The surface that the nanobody covers on the UPF0473 protein HMPREF9430_01662, from Erysipelotrichia, is assembled from strands, helices and loops. The strands and helices carry a mixture of hydrophobic and polar side chains, while the loops are rich in acidic ones.

Target sequence: MIENNTMMITDDAGNEHEVEILLTFENDDKTKKYVLFTDPNDEEGNVYAYSYNEDGSMDEVIDEEEWEMCQEVLGAFISEDDGE

Starting nanobody (VHH) sequence: EVQLVESGGGLVQPGGSLRLSCAASGFIFKIFSMSWVRQAPGKGLEWVATIRAFSGNTDYVDSVQGRFTISRDNAKKSLYLQMNSLRAEDTAVYYCAREGIKLFGRDDIGDKRGQGTLVTVSS

Predicted structure:
């Protein structure tokens, strides 16, 4: 569980964004890592999910099973009211 | 269980001040944008102010701009509304509200609202 962390991401237009990391996690067999983050400038409060590649780059999570896993992890993270 | 408990309401004269508090529990407070909404007698809900998670940016309805200040204390899991220069039209039940979170633009975690605290502005 990561708090007070930010990172820089680069969009398709080449613009850099400083975003707030909510949490990172691995899948069950520990073969893939994920990051959930928010953009402080996003007034709609969206949470974005990306997965890490072996070279350190990140791709947006688009696979339905991965998306559902991210949703479940986010819900559990939010419900850990005393764990923070 | 998500709980939002408002306090600090009361009877105050026009031109007076009050500070509302909201104690949050049951969720990770610091990752949610928080709002105050109010309901005047016989009227619908009116959004009053929002403070964003992370950025801390604030926004207010025009009728309270310059008179009300929303703030938060993440360590205390608390939201506040400082109300100055109160007017009769500010009379309402004031609710603390947690904004929903969307994953990939879909509603994933819904809004929550407390039970409210009554503010009466009267001579």
């Amino acid at each position: 569980m990561i708090e007070n962390n930010t990172m820089m991401i680069t969009d398709d237009a080449g613009n850099e964004h400083e975003v707030e990391i909510l949490l990172t996690f691995e899948n069950d067999d520990k073969t893939k890592k994920y990051v959930l983050f928010t953009d402080p400038n996003d007034e709609e409060g969206n949470v974005y999910a990306y997965s890490y590649n072996e070279d350190g780059s990140m791709d947006e999570v688009i696979d339905e099973e991965e998306w559902e896993m991210c949703q479940e992890v986010l819900g559990a993270f939010i419900s850990e009211d005393d764990g923070e | 269980e998500v709980q939002l408990v408002e306090s600090g309401g009361g009877l105050v004269q026009p031109g007076g001040s009050l500070r509302l508090s909201c104690a949050a529990s049951g969720f990770i407070f610091k990752i949610f944008s928080m709002s105050w909404v109010r309901q005047a007698p016989g009227k619908g809900l009116e959004w009053v102010a929002t403070i964003r998670a992370f950025s801390g940016n604030t926004d207010y309805v025009d009728s309270v701009q310059g008179r009300f200040t929303i703030s938060r204390d993440n360590a205390k899991k608390s939201l506040y509304l400082q109300m100055n220069s109160l007017r009769a039209e500010d009379t309402a039940v004031y609710y603390c509200a947690r904004e929903g979170i969307k994953l990939f633009g879909r509603d994933d975690i819904g809004d929550k609202r407390g039970q409210g605290t009554l503010v009466t502005v009267s001579s």

All structures here are predicted, and every outcome is computed from them rather than measured. Residues are numbered sequentially along each chain, not by an antibody scheme. The mutants form a ranked series, each made from and compared with the baseline, the best design up to that point. The starting design has no reliably predicted position on the target, so its contacts cannot be assigned.

## Mutant 1: I31L and F54S

Per the model, I31L in CDR1 with F54S in CDR2 probably lowers affinity for the target. One substitution moves a hydrocarbon branch, and the other replaces an aromatic ring with a small hydroxyl side chain. Neither complex is certain enough to explain the loss, and the start remains the baseline.

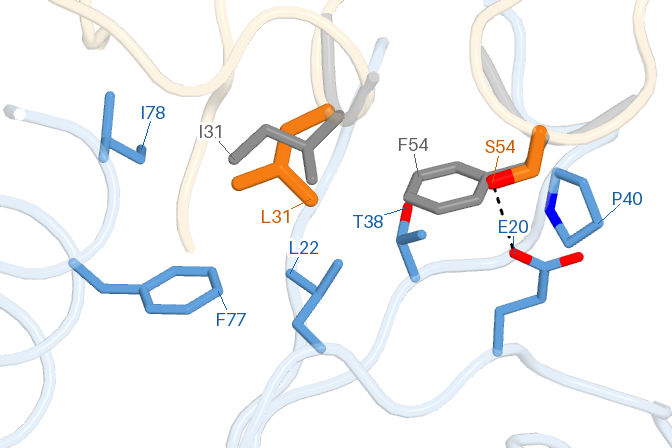
Binder substitutions F54S and I31L, with old side chains in gray, new ones in orange and target residues, including L22, P40 and I78, in blue. Only one of the repeated predictions is pictured each time, with dashes for its possible hydrogen bonds; the text counts only contacts that most of the models share.

## Mutant 2: R52K and D111T

Against the baseline, R52K in CDR2 with D111T in CDR3 is predicted to leave the nanobody a poorer binder. Lysine keeps a positive charge, while threonine removes a negative one. Without a dependable pose, the cause stays open, and both are dropped.

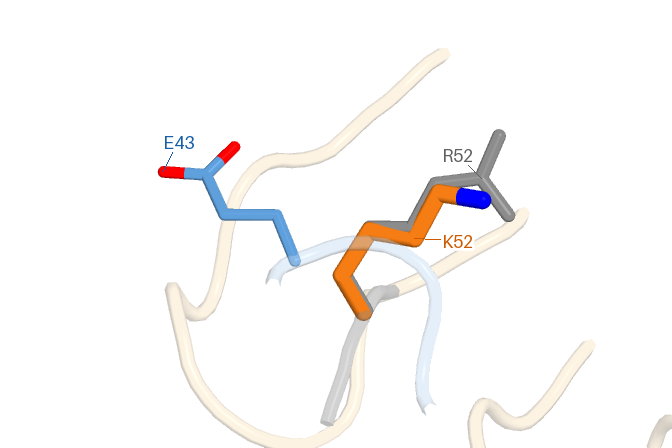
R52K and target E43, with the old binder laid onto the new pose.

## Mutant 3: K30R

The computed outcome of K30R for engagement of the target is a loss. Arginine preserves the charge at this CDR1 position and offers more hydrogen-bond donors, but the binder's placement remains too uncertain for an explanation. The baseline keeps lysine.

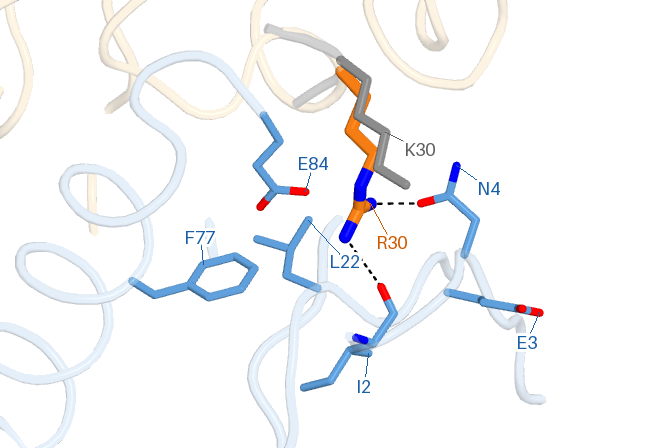
K30R, shown with target residues including L22, F77 and E84.

## Mutant 4: G26F and R106K

Carrying G26F and R106K, the binder is expected to interact more weakly with the target than the baseline does. CDR1 trades a flexible glycine for a bulky ring, and CDR3 exchanges one basic residue for another. No trustworthy contacts account for the result, and neither substitution is retained.

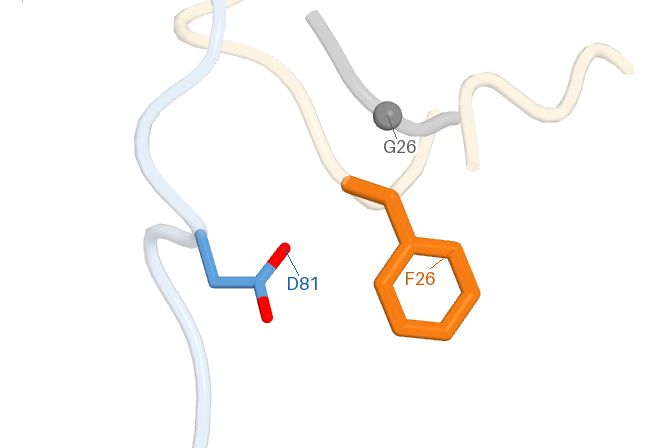
G26F, shown with target D81.

## Mutant 5: I109S and D111T

According to the model, I109S with D111T probably reduces affinity. Small hydroxyl side chains replace a hydrophobic and an acidic residue in CDR3. The pose is again unresolved, and the pair is set aside. D111T has now appeared in two losses, but never alone.

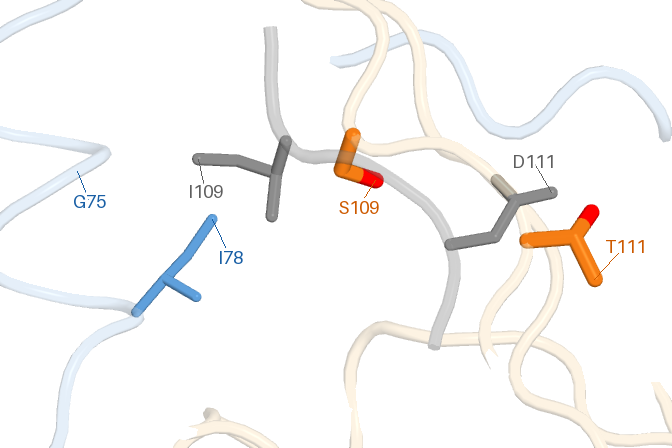
I109S and D111T, shown with target G75 and I78.

## Mutant 6: F54Y

Relative to the baseline, F54Y is predicted to make a poorer binder. Adding a hydroxyl to this CDR2 ring does not settle the nanobody on the target, so contacts offer no explanation. The baseline stands.

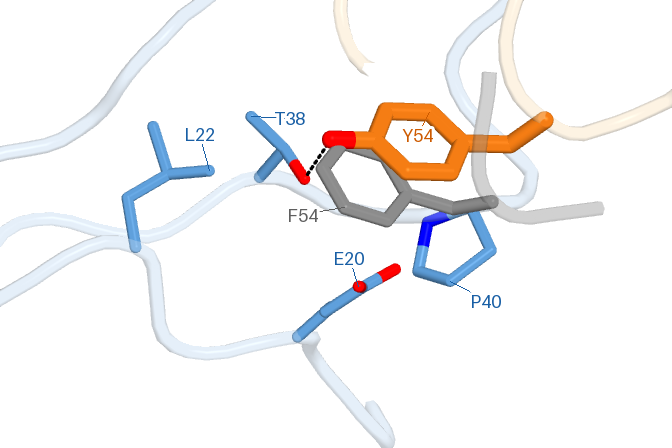
F54Y, shown with target E20, L22, T38 and P40.

## Mutant 7: I28W and K102L

The modelled effect of I28W with K102L is a loss of engagement. CDR1 acquires a large indole, and CDR3 exchanges a positive charge for hydrocarbon. These hydrophobic additions yield no credible pose to interpret and are not carried forward.

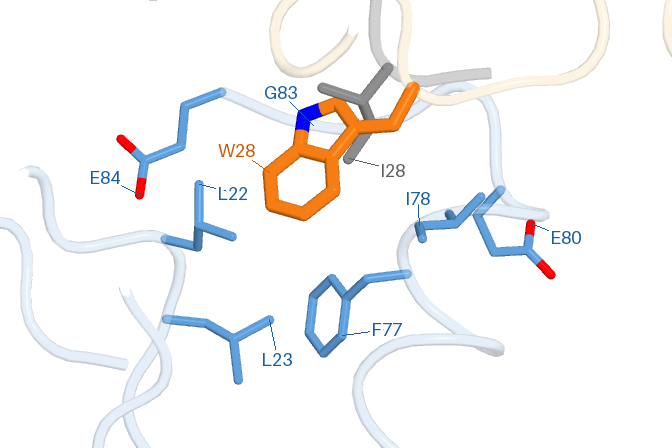
I28W, shown with target residues including L22, F77 and I78.

## Mutant 8: F54N and F104N

With F54N and F104N, the binder forms a predicted interaction far stronger than the baseline's. Where the phenylalanines had no assignable contacts, there is now a defined interface. In CDR2, N54 hydrogen-bonds to the backbone of target loop residues D39 and D42 and rests against D39 and P40. In CDR3, N104 pairs its backbone with that of target V47, hydrogen-bonds to the backbone of A49 and V61, and lies against Y48, A49 and E60.

A small amide can both donate and accept hydrogen bonds, so it plausibly suits these exposed backbone groups better than a phenyl ring. This comparison cannot divide the credit, and both substitutions enter the baseline.

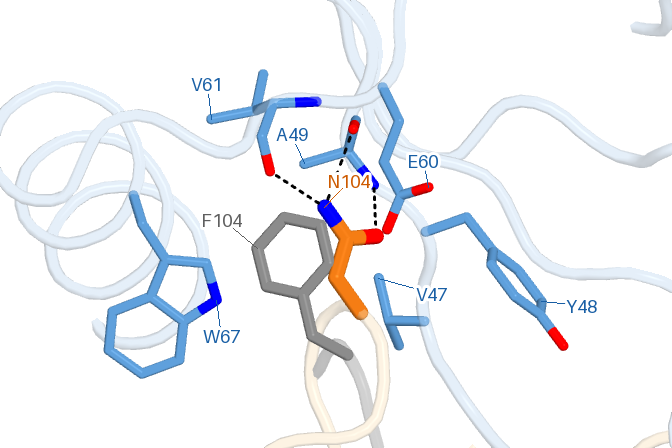
F104N, shown with target residues including V47, Y48, A49 and V61.

## Mutant 9: N104Q

Per the model, N104Q probably lowers affinity. Glutamine retains the hydrogen bonds to target V47, A49 and V61 and the packing against Y48 and A49. A hydrogen bond replaces the packing on E60, and binder L103 gains contact with target L74. These contacts do not explain the loss, although the longer side chain may be harder to accommodate. N104 stays.

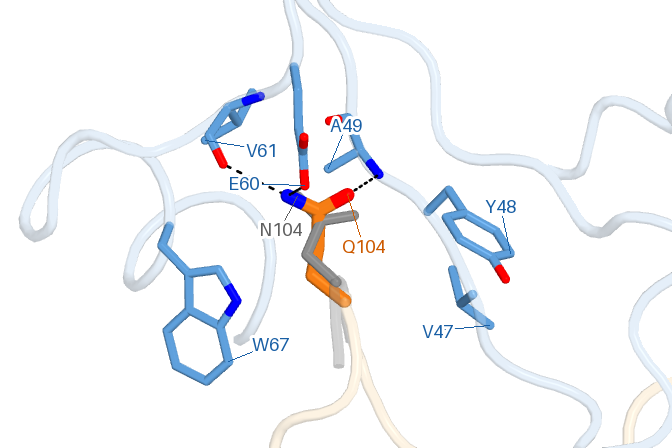
N104Q, shown with target residues including A49, E60 and V61.

## Mutant 10: I28T and S55N

Against the baseline, I28T with S55N is predicted to leave binding about the same. In CDR1, T28 keeps isoleucine's packing and backbone pairing with target I78 and adds a hydrogen bond to that backbone, but loses contact with F77. In CDR2, serine's hydrogen bond to target E43 gives way to packing on P40 and a bond to its backbone. The exchanges may offset one another, and neither is adopted.

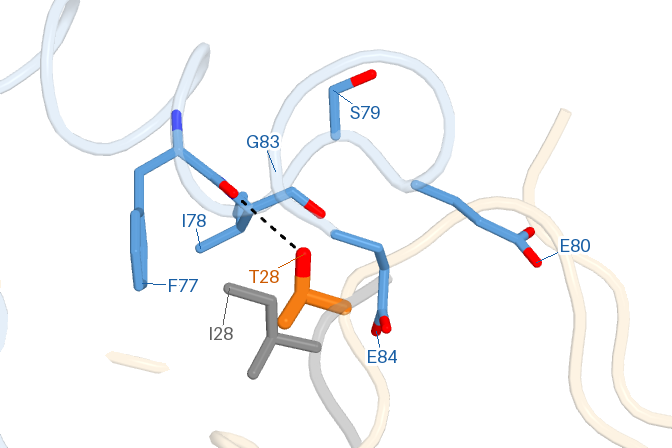
I28T, shown with target residues including F77, I78 and S79.

## Mutant 11: N104F

The computed outcome of N104F is a large loss of engagement. The hydrogen bonds to target V47, A49 and V61 can no longer be assigned, because the whole pose becomes uncertain. This reversion isolates position 104 and shows that N54 is insufficient alone. Phenylalanine presumably cannot satisfy the backbone groups served by asparagine, which is retained.

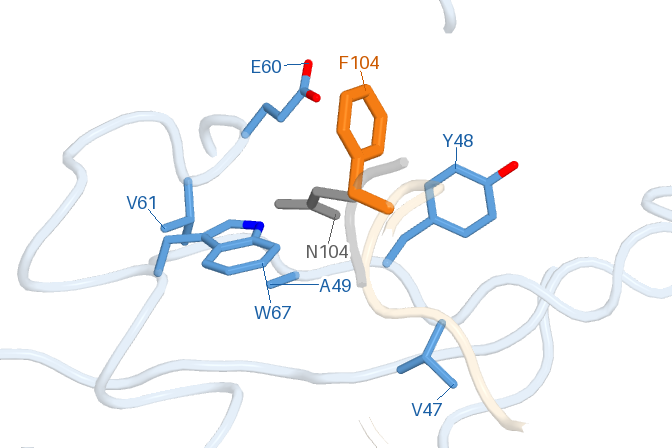
N104F, shown with target residues including V47, A49 and V61.

## Mutant 12: N54F and N104G

Carrying N54F and N104G, the binder is expected to interact far more weakly than the baseline. It loses the amides facing target D39 and D42 on one side and A49 and V61 on the other, and has no reliable placement. Either substitution could be responsible, and both are rejected.

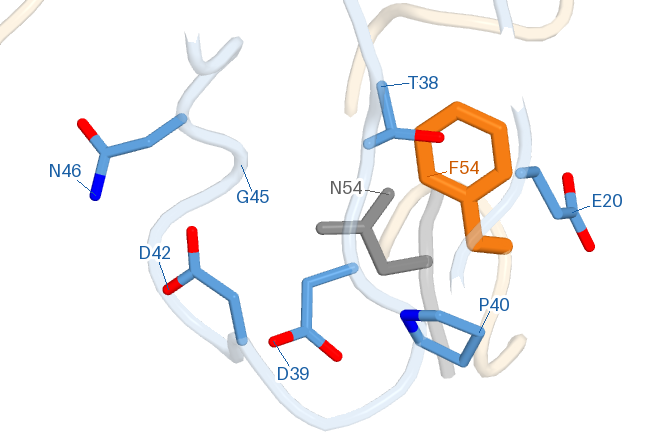
N54F with target residues including D39, P40 and D42, the mutant laid onto the earlier design's pose.

## Mutant 13: I101L and L103G

In the model, I101L with L103G probably lowers affinity greatly. In the baseline's CDR3, I101 touches target V47, while L103 nestles against V47, W67, C70 and Q71 and hydrogen-bonds to W67 through its backbone. The mutant cannot be placed with confidence and is discarded. Losing a leucine that spans strand and helix is a plausible cause, though I101L may contribute.

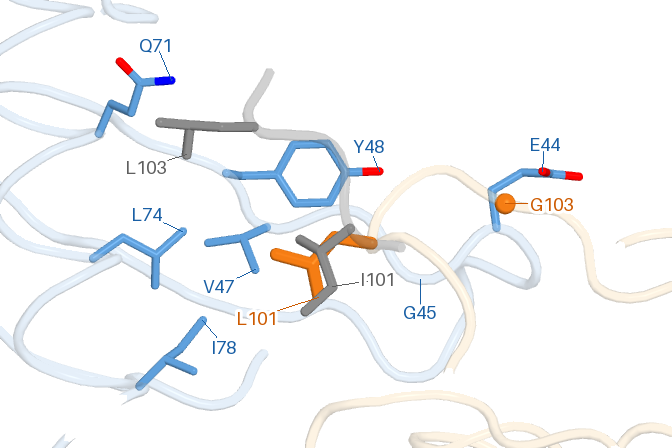
L103G and I101L with target residues including V47, Q71 and L74, the mutant laid onto the earlier design's pose.

## Mutant 14: G26Q

Compared with the baseline, G26Q is predicted to leave binding essentially unchanged. Glycine at this CDR1 position only grazes target I78 and S79, and glutamine adds an equally faint contact with D81. The position appears peripheral, and glycine stays.

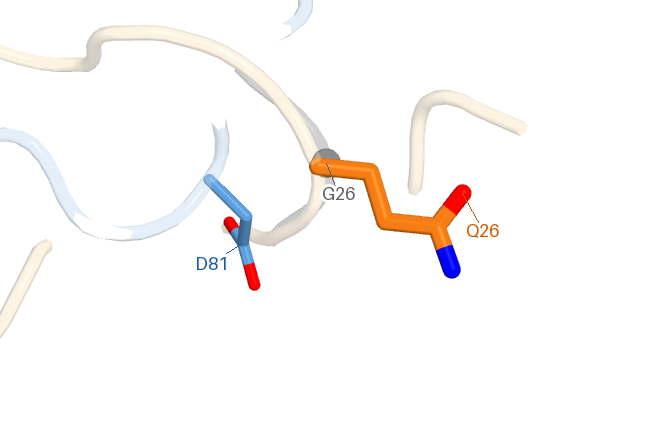
G26Q, shown with target D81.

## Mutant 15: K30R and G105Y

The predicted outcome of K30R with G105Y is improved engagement. Whereas K30 merely brushes target E84, R30 forms a salt bridge with E20. In CDR3, G105 scarcely reaches target N46, but Y105 lies against N46 and Y48 and bonds to N46 through its backbone. Binder I31 also gains packing on target L22, and the backbone of binder N104 bonds to target N46.

Both substitutions join the baseline. Charge pairing and added aromatic surface could each help, but K30R alone was unfavorable in the starting design, so any benefit from it would depend on context.

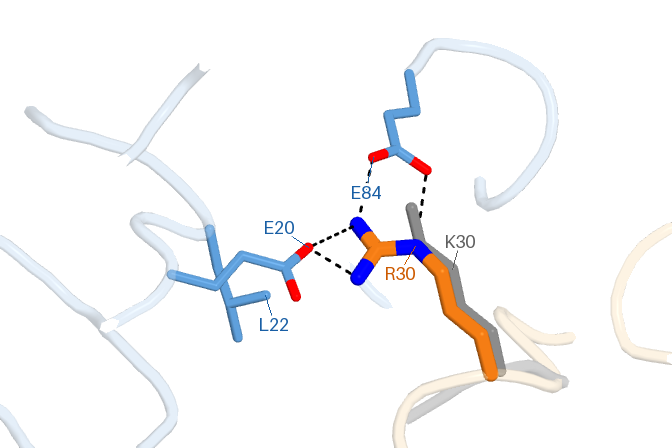
K30R, shown with target E20, L22 and E84.

## Mutant 16: L103Y and Y105W

With L103Y and Y105W, the modelled interaction is far weaker than the baseline's. Previously, L103 fitted against target V47, W67, C70 and Q71, and Y105 against N46 and Y48. Enlarging both leaves no dependable pose, perhaps because at least one site lacks room. Neither substitution is kept.

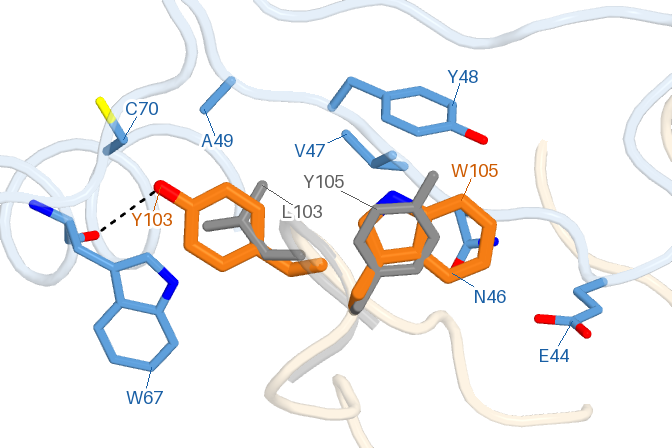
L103Y and Y105W, shown with target residues including N46, Y48, W67 and C70.

## Mutant 17: N54F and N104G

Per the model, N54F with N104G, now applied to the baseline containing R30 and Y105, probably lowers affinity sharply. The asparagines that bonded to the target backbone at D39, D42, A49 and V61 are gone, and the pose again becomes unreliable. The newer contacts apparently cannot compensate, and the baseline stands.

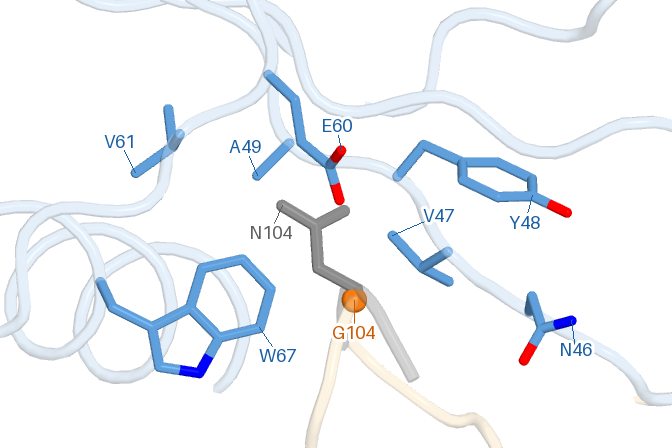
N104G, shown with target residues including N46, V47, A49 and V61.

## Mutant 18: D108G

Against the baseline, D108G is predicted to make the nanobody a better binder. In CDR3, D108 touches and hydrogen-bonds to target Q71, whereas G108 bonds to the same helix residue through its backbone. The contacts alone do not explain the gain. Removing a negative charge near an acidic target may help, as may glycine's conformational freedom. The substitution is kept.

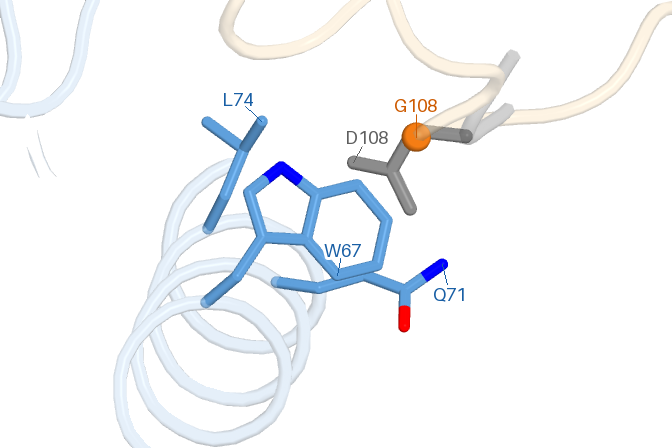
D108G, shown with target W67, Q71 and L74.

## The resulting design

Mutant 18 is the best design overall, carrying K30R, F54N, F104N, G105Y and D108G. It is predicted to bind far better than the start, with moderate confidence in its interface.

Final sequence: EVQLVESGGGLVQPGGSLRLSCAASGFIFRIFSMSWVRQAPGKGLEWVATIRANSGNTDYVDSVQGRFTISRDNAKKSLYLQMNSLRAEDTAVYYCAREGIKLNYRDGIGDKRGQGTLVTVSS

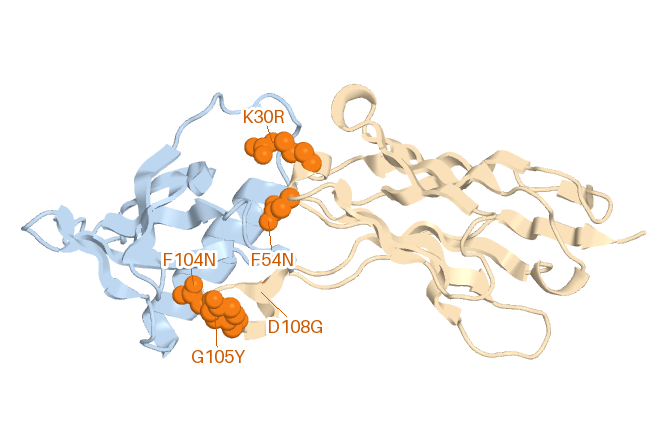
The whole final complex, with the target in pale blue, the binder in pale orange and side chains that differ from the start as orange spheres.

## What the target wants from a binder

The predictions favor small amides facing exposed target backbone. The evidence is clearest for binder N104, which bonds to target V47, A49 and V61 and outranks both glutamine and phenylalanine. Binder N54 plays a similar role at the target's D39–D42 loop, although its contribution is never isolated.

Nearby packing is supplied by aliphatic residues at binder positions 101 and 103, both against target V47 and the latter also against W67, and by Y105 against target N46 and Y48. Hydrophobic binder residues I28, I31, F32 and I109 gather around target I78, though threonine appears tolerable at 28. Basic binder residues R30, R106 and framework K77 pair with target E20, E64 and D82, respectively, and glycine is preferred to aspartate at binder position 108.

The predictions argue against lengthening N104 or restoring its phenylalanine, replacing both asparagines, combining L103G with I101L, and enlarging positions 103 and 105 together.